# Design review: a minibinder against a Tetragenococcus phosphatase-domain protein

The target was a tyrosine specific protein phosphatases domain-containing protein from Tetragenococcus, and the binder was a 72-residue miniprotein with four helices.

Target sequence: MATTYNLRGHPIDKDMKAIALSHPEALDYEPLPNSVLISYAGYDRGQMATPMPDNVKNRYKAVLELPVDDIEQKSGKIREMFDRLYPDSNYHIFDEDDYEKTRNFIENHKDSHFVVHCDAGVSRSSATALAITKELAPEDYQKLLDLGIYFPNVLIYSYLVEGKFNDKLYKKYSKQLHPWGI

Starting design: MRTIEELFETLIDLVRQIEEHPEDAEETIREIMKLIKELKEVGTDDAEFMIFELRKILMINEPSVKKVLAQQ

A model of the two together, with the target as the first chain:
């Protein structure tokens, strides 16, 4: 079987409990049997800004769609400056309803492989793939961290790991996630 | 020392620059790295959040980041 690589040149391990993909990677990805999809896209008036086409979604046993923007801070000065710069933005931040839907989806598909995608495959999908792996295949969690390509949205990650938003977690990860020592 | 508002404006400019002109990604990445160093000197919670956002941009552009780092 040919090795599949992501657009950043890293191999995709189909046998992992959860993997993170970008949107274009997800368009072409052929999942293993008994796989489910968690599809992140931006929020557009209650809907997915860039939903996966039906032929892609049909590759999976089940699909969860989350129209959630890649935002990690609910309030504060930086959020306020973004809001002033983009006053007409109708964004959606991952909230408790999104958590409940995601929690239920994971519970209903514990024996499946999870394919998680967002736009760039770096933040929203990484947070979710890491959280699922931590819970359902903890023996592989350090292996994912060691790849060095998972840079999670800390708001989503804290919800999925701790059951609630923890705004102190970004400070912890900011000190620990120094990609390339930067 | 620049204000957090001035640094934020630079962050926005660099994000737009790398999105709209990916052919210049290596130069933009060098500017992002310089901005991260400047934000580290500020040391506030707002600066740390901006660093976190800039690191995300670096991760998205990993192939170009690796080229820049190989030149240093």
């Amino acid at each position: 079987m040919a090795t599949t690589y992501n657009l950043r040149g890293h191999p995709i391990d189909k046998d992992m409990k959860a993997i993170a993909l970008s949107h274009p990677e997800a368009l072409d990805y052929e999942p293993l049997p008994n796989s489910v999809l968690i599809s992140y896209a931006g929020y557009d008036r209650g809907q997915m800004a860039t939903p996966m086409p039906d032929n892609v979604k049909n590759r999976y046993k089940a699909v969860l769609e989350l129209p959630v923007d890649d935002i990690e801070q609910k309030s504060g000065k930086i959020r306020e400056m973004f809001d002033r710069l983009y006053p007409d933005s109708n964004y959606h931040i991952f909230d408790e309803d999104d958590y409940e839907k995601t929690r239920n989806f994971i519970e209903n598909h514990k024996d499946s492989h999870f394919v998680v995608h967002c736009d760039a495959g770096v933040s929203r999908s990484s947070a979710t793939a890491l959280a699922i792996t931590k819970e359902l295949a903890p023996e592989d969690y350090q292996k994912l961290l060691d790849l060095g390509i998972y840079f999670p949205n800390v708001l989503i990650y804290s919800y999925l790991v701790e059951g609630k938003f923890n705004d102190k977690l970004y400070k912890k990860y900011s000190k620990q996630l120094h990609p390339w020592g930067i | 020392m620049r204000t957090i508002e001035e640094l934020f404006e630079t962050l926005i400019d660099l994000v737009r620059q790398i999105e709209e002109h990916p052919e210049d990604a290596e130069e933009t990445i060098r500017e992002i790295m310089k901005l991260i160093k400047e934000l580290k000197e500020v040391g506030t919670d707002d600066a740390e959040f901006m660093i976190f956002e800039l690191r995300k941009i670096l991760m998205i552009n990993e192939p170009s980041v690796k080229k820049v780092l190989a030149q240093q």

The structures and every effect on binding described here came from calculation, with no experiment behind them.

Helix 3 of the starting design ran through the middle of the interface, from the target's I78 and Y170, past E72 and F151, to A120 and V122. Helix 1 lay against the target helix bearing K77, M81 and F82. Helices 2 and 4 met the target's tail at W180 and I182, and helix 4 also reached its R8 and H10. All edits were to the binder, and each candidate was built from and compared with the reference, the best design up to that point.

1. K56→R with I60→F was predicted to be very harmful. On helix 3, K56 had formed salt bridges with the target's D70 and E72 while lying against S123 and F151. Arginine kept only D70. Phenylalanine at 60 touched target A120 but lost V122. Both larger side chains made fewer contacts, suggesting a poor fit among these loops.

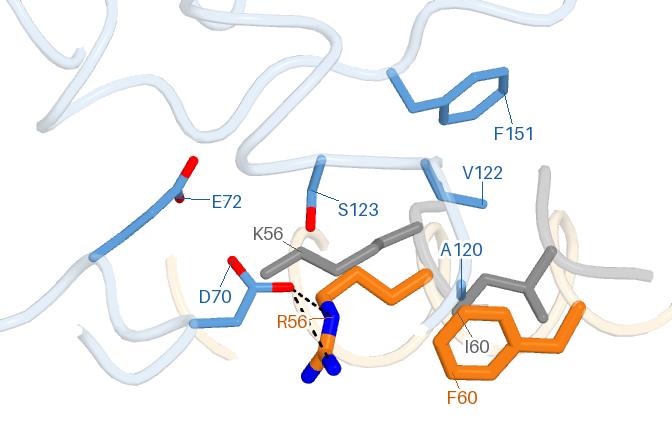
K56→R and I60→F near target D70, E72, A120, V122 and F151, with old side chains in gray, new ones in orange and target residues in blue. In every panel, a dashed line is a polar contact in that particular model; the text counts only contacts that most of the models share.

2. With E5→F and R16→E, both on helix 1, the candidate was expected to be a weaker binder. Phenylalanine rested on the target's K77, I78 and M81 but gave up the salt bridge from E5 to K77. Glutamate at 16 lost the hydrogen bond to target Y86, and binder I12 left the target's F82 and L85. The added nonpolar contact apparently did not cover these losses.

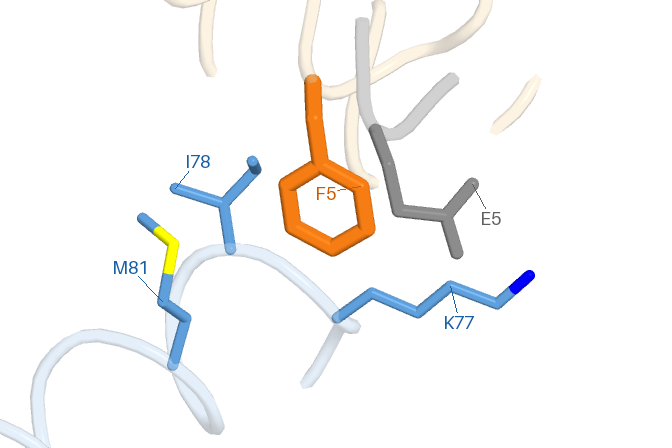
E5→F beside target K77, I78 and M81.

3. E5→L and V65→N gave what was expected to be a much weaker binder. The complex could not be modelled reliably, so the new contacts were unknown. Leucine removed the charge that had paired with target K77, and asparagine put a polar group where helix 4 had met target W180. Either could have mattered.

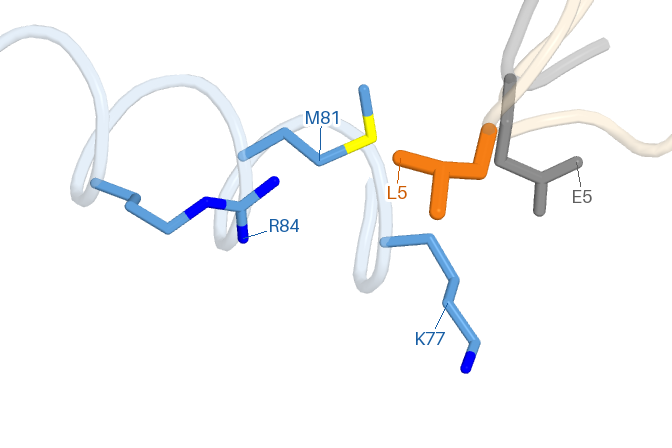
E5→L with target K77, M81 and R84.

4. The pair F8→T and E62→Y was predicted to be severely harmful. Again no dependable binding arrangement emerged. Binder F8 had covered the target's I78, M81 and F82, a greasy patch probably too broad for threonine. On helix 4, E62 had made a salt bridge to target R8, which tyrosine could not reproduce, and a hydrogen bond to target H10.

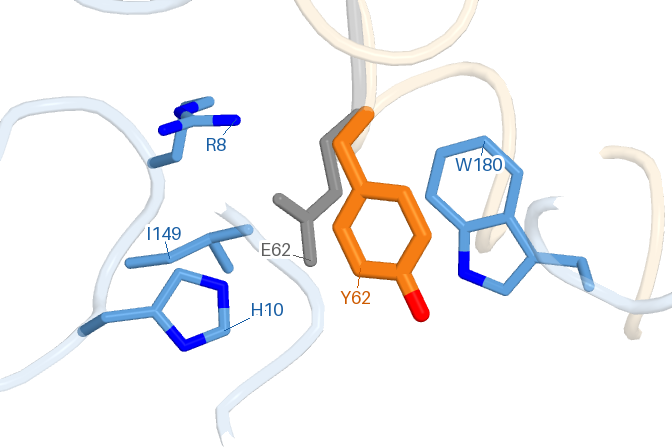
E62→Y, laid onto the earlier design's pose, with target R8, H10, I149 and W180.

5. A much weaker binder was expected from M33→S and L58→E. The original residues, on helices 2 and 3, both lay against the target's terminal I182, and neither replacement held a steady contact. Binder I36 lost I182 too, and the binder shifted on the target. This suggested that the terminal isoleucine needed a nonpolar cradle.

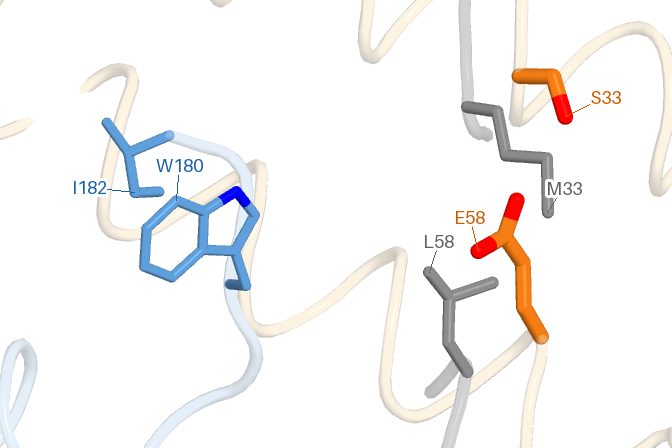
L58→E and M33→S near target W180 and I182.

6. R55→I together with V65→I was predicted to be harmful. From helix 3, R55 had stretched along the target's F151, H178 and P179 and hydrogen-bonded to the backbone of S174 and I182. Isoleucine, short and without a side-chain donor, retained only F151. At 65, the slightly larger side chain lost its hold on target W180.

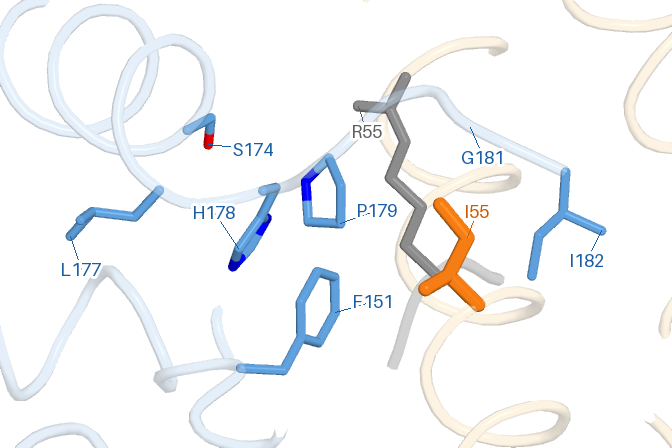
R55→I among target F151, S174, H178, P179 and I182.

7. The candidate with F52→R and I60→E was expected to be a stronger binder. On helix 3, F52 had sat against the target's acidic E72 as well as F151 and V154. Arginine kept contact with F151, formed a salt bridge with E72 and hydrogen-bonded to the backbone of target P152. Binder K56 gave up E72 but kept target D70. Glutamate at 60 still touched target A120 and V122, although it brought a like charge near D70. Arginine's match to a partly polar site was the likelier source of the gain, but the edits were not tested apart. Both were carried into the new reference.

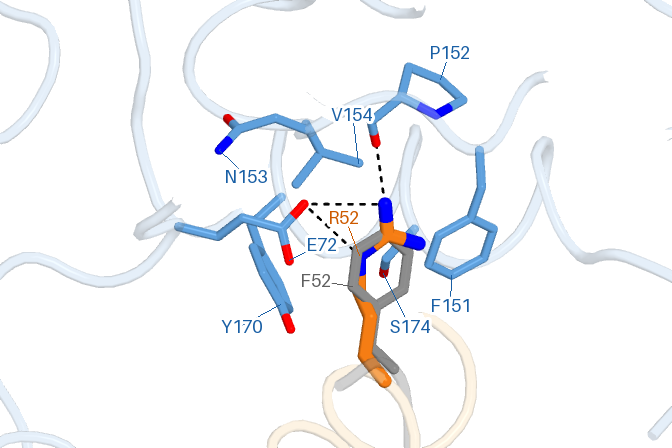
F52→R with target E72, F151, P152, V154, Y170 and S174.

8. F8→L, D46→E and F49→D were predicted to be harmless as a set, with no real gain, so the reference stayed. Leucine only grazed the target helix, while binder L11 and I12 picked up target M81 and binder E9 paired with target R84. On helix 3, E46 kept target K77 but lost I78. Aspartate at 49 traded the ring's contacts with target Q73 and I78 for a hydrogen bond to Y170. Gains and losses seemed to cancel.

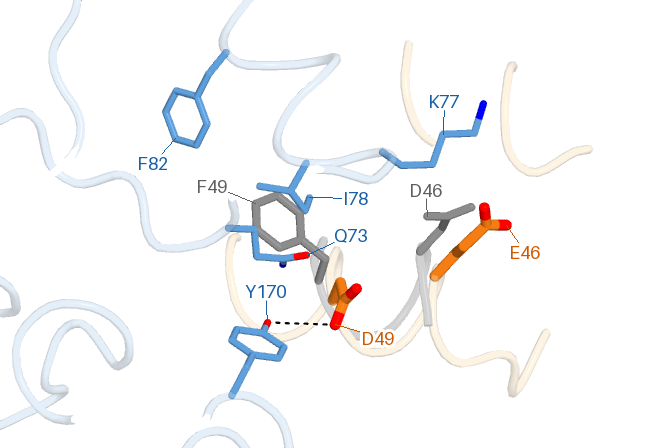
F49→D and D46→E near target Q73, K77, I78 and Y170.

9. Combining L11→M with E62→D was predicted to be harmless, leaving the candidate about level with the reference, which was retained. Methionine on helix 1 reached target F82, which leucine had only brushed. The shorter acid at 62 stayed on target W180 but lost R8 and H10. Either the two effects offset each other or neither mattered much.

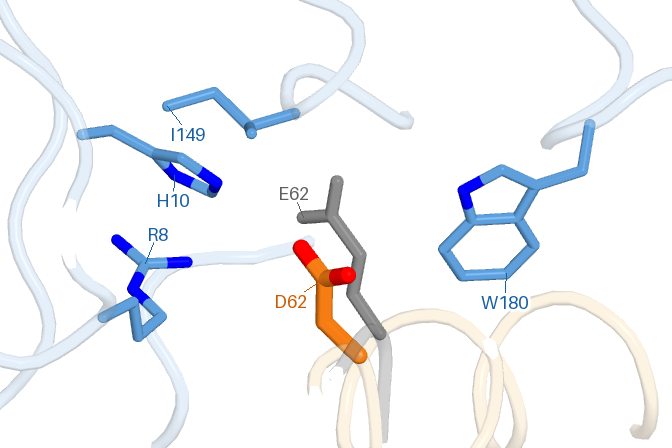
E62→D with target R8, H10, I149 and W180.

10. F8→D plus E60→R was expected to make a far weaker binder. Each new residue found a salt bridge, D8 with target R84 and R60 with target D70. However, position 8 no longer covered the target's I78, M81 and F82, binder I12 lost F82, and position 60 lost target V122. The new ion pairs were probably poor compensation for uncovered nonpolar surface.

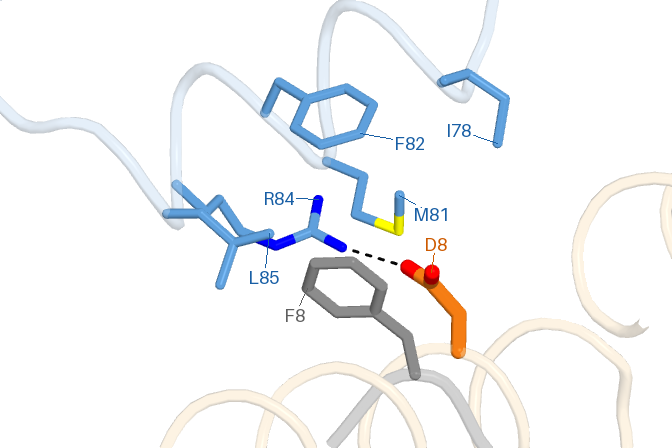
F8→D beside target I78, M81, F82 and R84.

11. The edits R16→W, D46→Y and V65→E were predicted to be highly harmful. No trustworthy placement of the binder was found. R16 had only skimmed the target's L85 and Y86, whereas D46 had sat against target K77 and I78, where a tyrosine ring might have been crowded. Glutamate at 65 added charge where the binder had faced the target's tail. The cause could not be narrowed further.

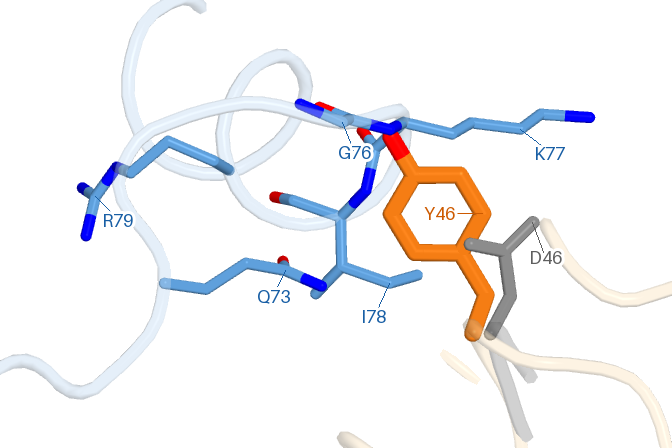
D46→Y, laid onto the earlier design's pose, with target Q73, G76, K77, I78 and R79.

12. With I12→V, R55→S and K56→Y, a weaker binder was expected. Tyrosine made broad contact, including hydrogen bonds to target E72 and the backbone of P152, but forfeited the salt bridge to D70. Serine lost the target's F151, H178 and I182, touching L177 and P179 instead. Valine on helix 1 no longer reached target F82, and binder R52 also left target F151. The tyrosine's contacts seemingly could not replace what the two long basic side chains had supplied.

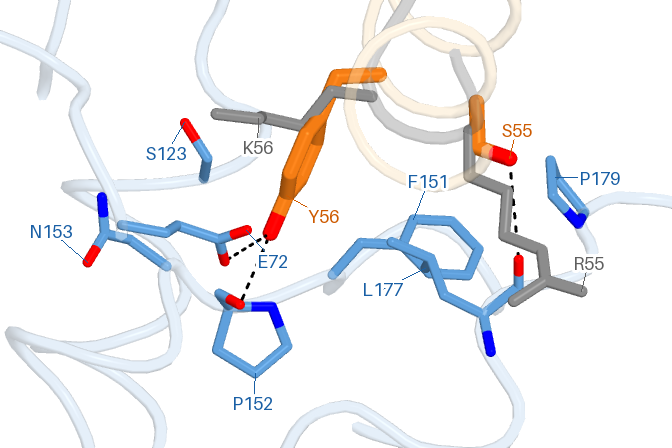
K56→Y and R55→S among target E72, S123, F151, P152, L177 and P179.

13. F49→Q, R52→K and E60→D, all on helix 3, were predicted to be harmful. Glutamine kept the same target neighbours as phenylalanine. Lysine preserved the salt bridge to target E72 and the hydrogen bond to P152, though it lost Y170, and aspartate hardly reached target A120 and V122. These modest differences did not clearly explain the decline.

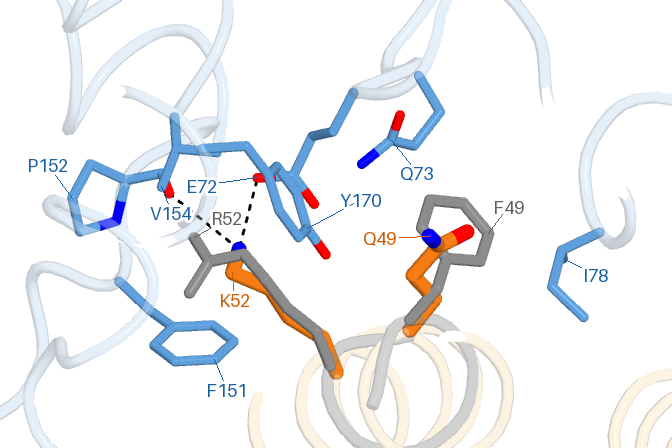
R52→K and F49→Q with target E72, Q73, I78, F151, P152 and Y170.

14. The candidate bearing M33→T, K40→I and D46→V was expected to be a much weaker binder. On helix 2, threonine scarcely met target I182, and isoleucine lost the faint contact K40 had made with the tail. Valine at 46 sat on target M81 instead of K77 and I78, and binder I4 and E5 also lost K77. The binder thus appeared to loosen at both ends of the site.

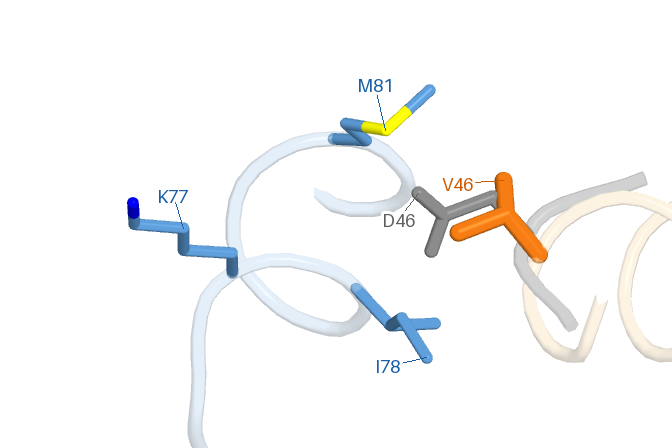
D46→V near target K77, I78 and M81.

15. I4→L and F8→L, on helix 1, were predicted to be harmful. L4 added the target's I78 and M81 to its contact with K77, but L8 fell short of target F82. Binder E5 switched its salt bridge from target K77 to R84, and binder I12 left target L85. Since leucine at 8 had been tolerated in candidate 8, its effect probably depended on the accompanying edits.

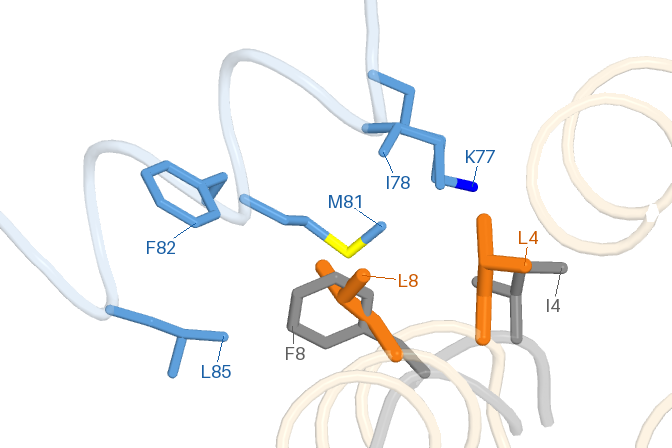
F8→L and I4→L against target K77, I78, M81 and F82.

16. A far weaker binder was expected when D45→T, K56→M and L69→T were combined. Methionine still lay on target F151 but could not pair with D70. Threonine at 45, on helix 3, lost the salt bridge to target K171, and threonine at 69, on helix 4, lost target I182. Methionine resembles lysine in length but has no charge, so the result was consistent with a need for lysine at 56, without isolating it.

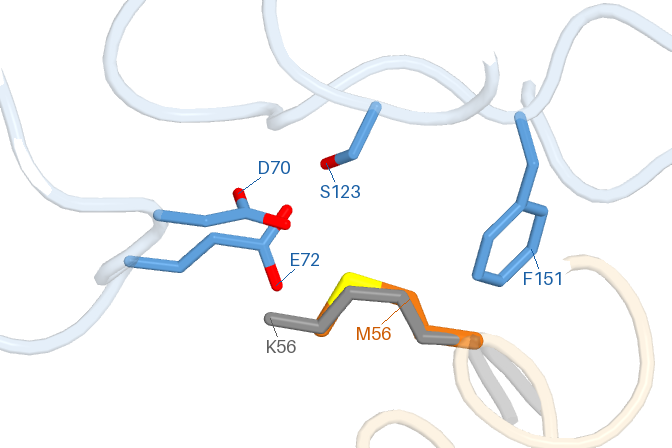
K56→M with target D70, E72, S123 and F151.

17. D45→E, F49→D and E53→Y, all on helix 3, were predicted to be helpful. E53 had held a negative charge close to the target's E72. Tyrosine removed that clash of charges and settled onto the target's I78, M81 and F82, while binder F8 moved from F82 toward target K77 and E80. D49 hydrogen-bonded to target Q73 and Y170, and binder E9 paired with target R84. E45 only brushed target K171, so that salt bridge appeared dispensable here. Since F49→D had appeared in a neutral candidate, the tyrosine was the most plausible contributor, though it was never tested alone. All three edits entered the reference.

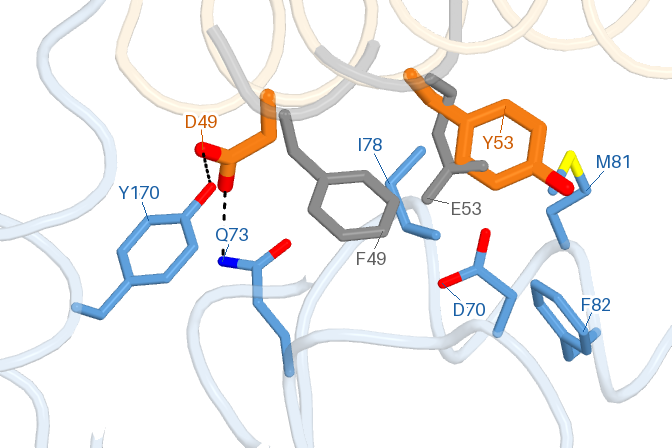
F49→D and E53→Y with target Q73, I78, M81, F82 and Y170.

Candidate 17 was the best design overall, carrying D45→E, F49→D, F52→R, E53→Y and I60→E. Its interface was modelled with confidence, and it was expected to be a much stronger binder than the starting design.

Final design: MRTIEELFETLIDLVRQIEEHPEDAEETIREIMKLIKELKEVGTEDAEDMIRYLRKILMENEPSVKKVLAQQ

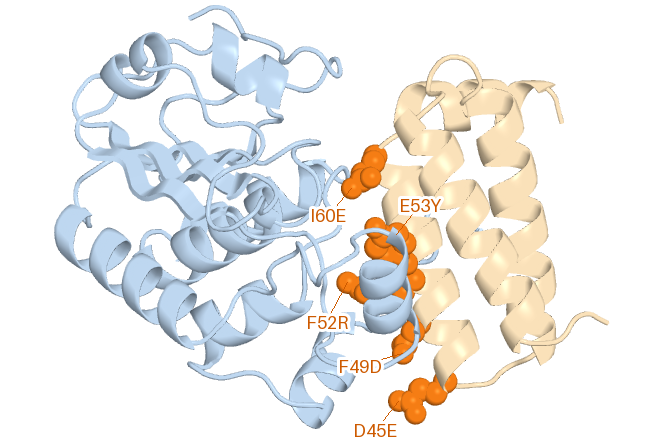
The whole final complex, with the target in pale blue, the binder in pale orange and the side chains that differ from the start as orange spheres.

Every candidate combined edits, so preferences at single positions remain inferences. The predictions favored an interface carried by helix 3, with long basic side chains around the target's F151: R52 for target E72 and the P152 backbone, R55 for the target's tail, and K56 for target D70. They favored a tyrosine at 53 over the target's I78, M81 and F82, with binder F8 alongside on M81, and accepted a hydrogen-bonding aspartate at 49. Glutamate suited 60, perhaps because it reached target V122, and the acids at 5 and 9 met target K77 and R84. The target's W180 and I182 were best covered by nonpolar residues at binder positions 33, 36, 58, 59, 65 and 69. The predictions argued against small polar or charged residues at 8 or around that tail, shortening R55, replacing K56, putting nonpolar residues at 5 or 46, and adding bulk at 60.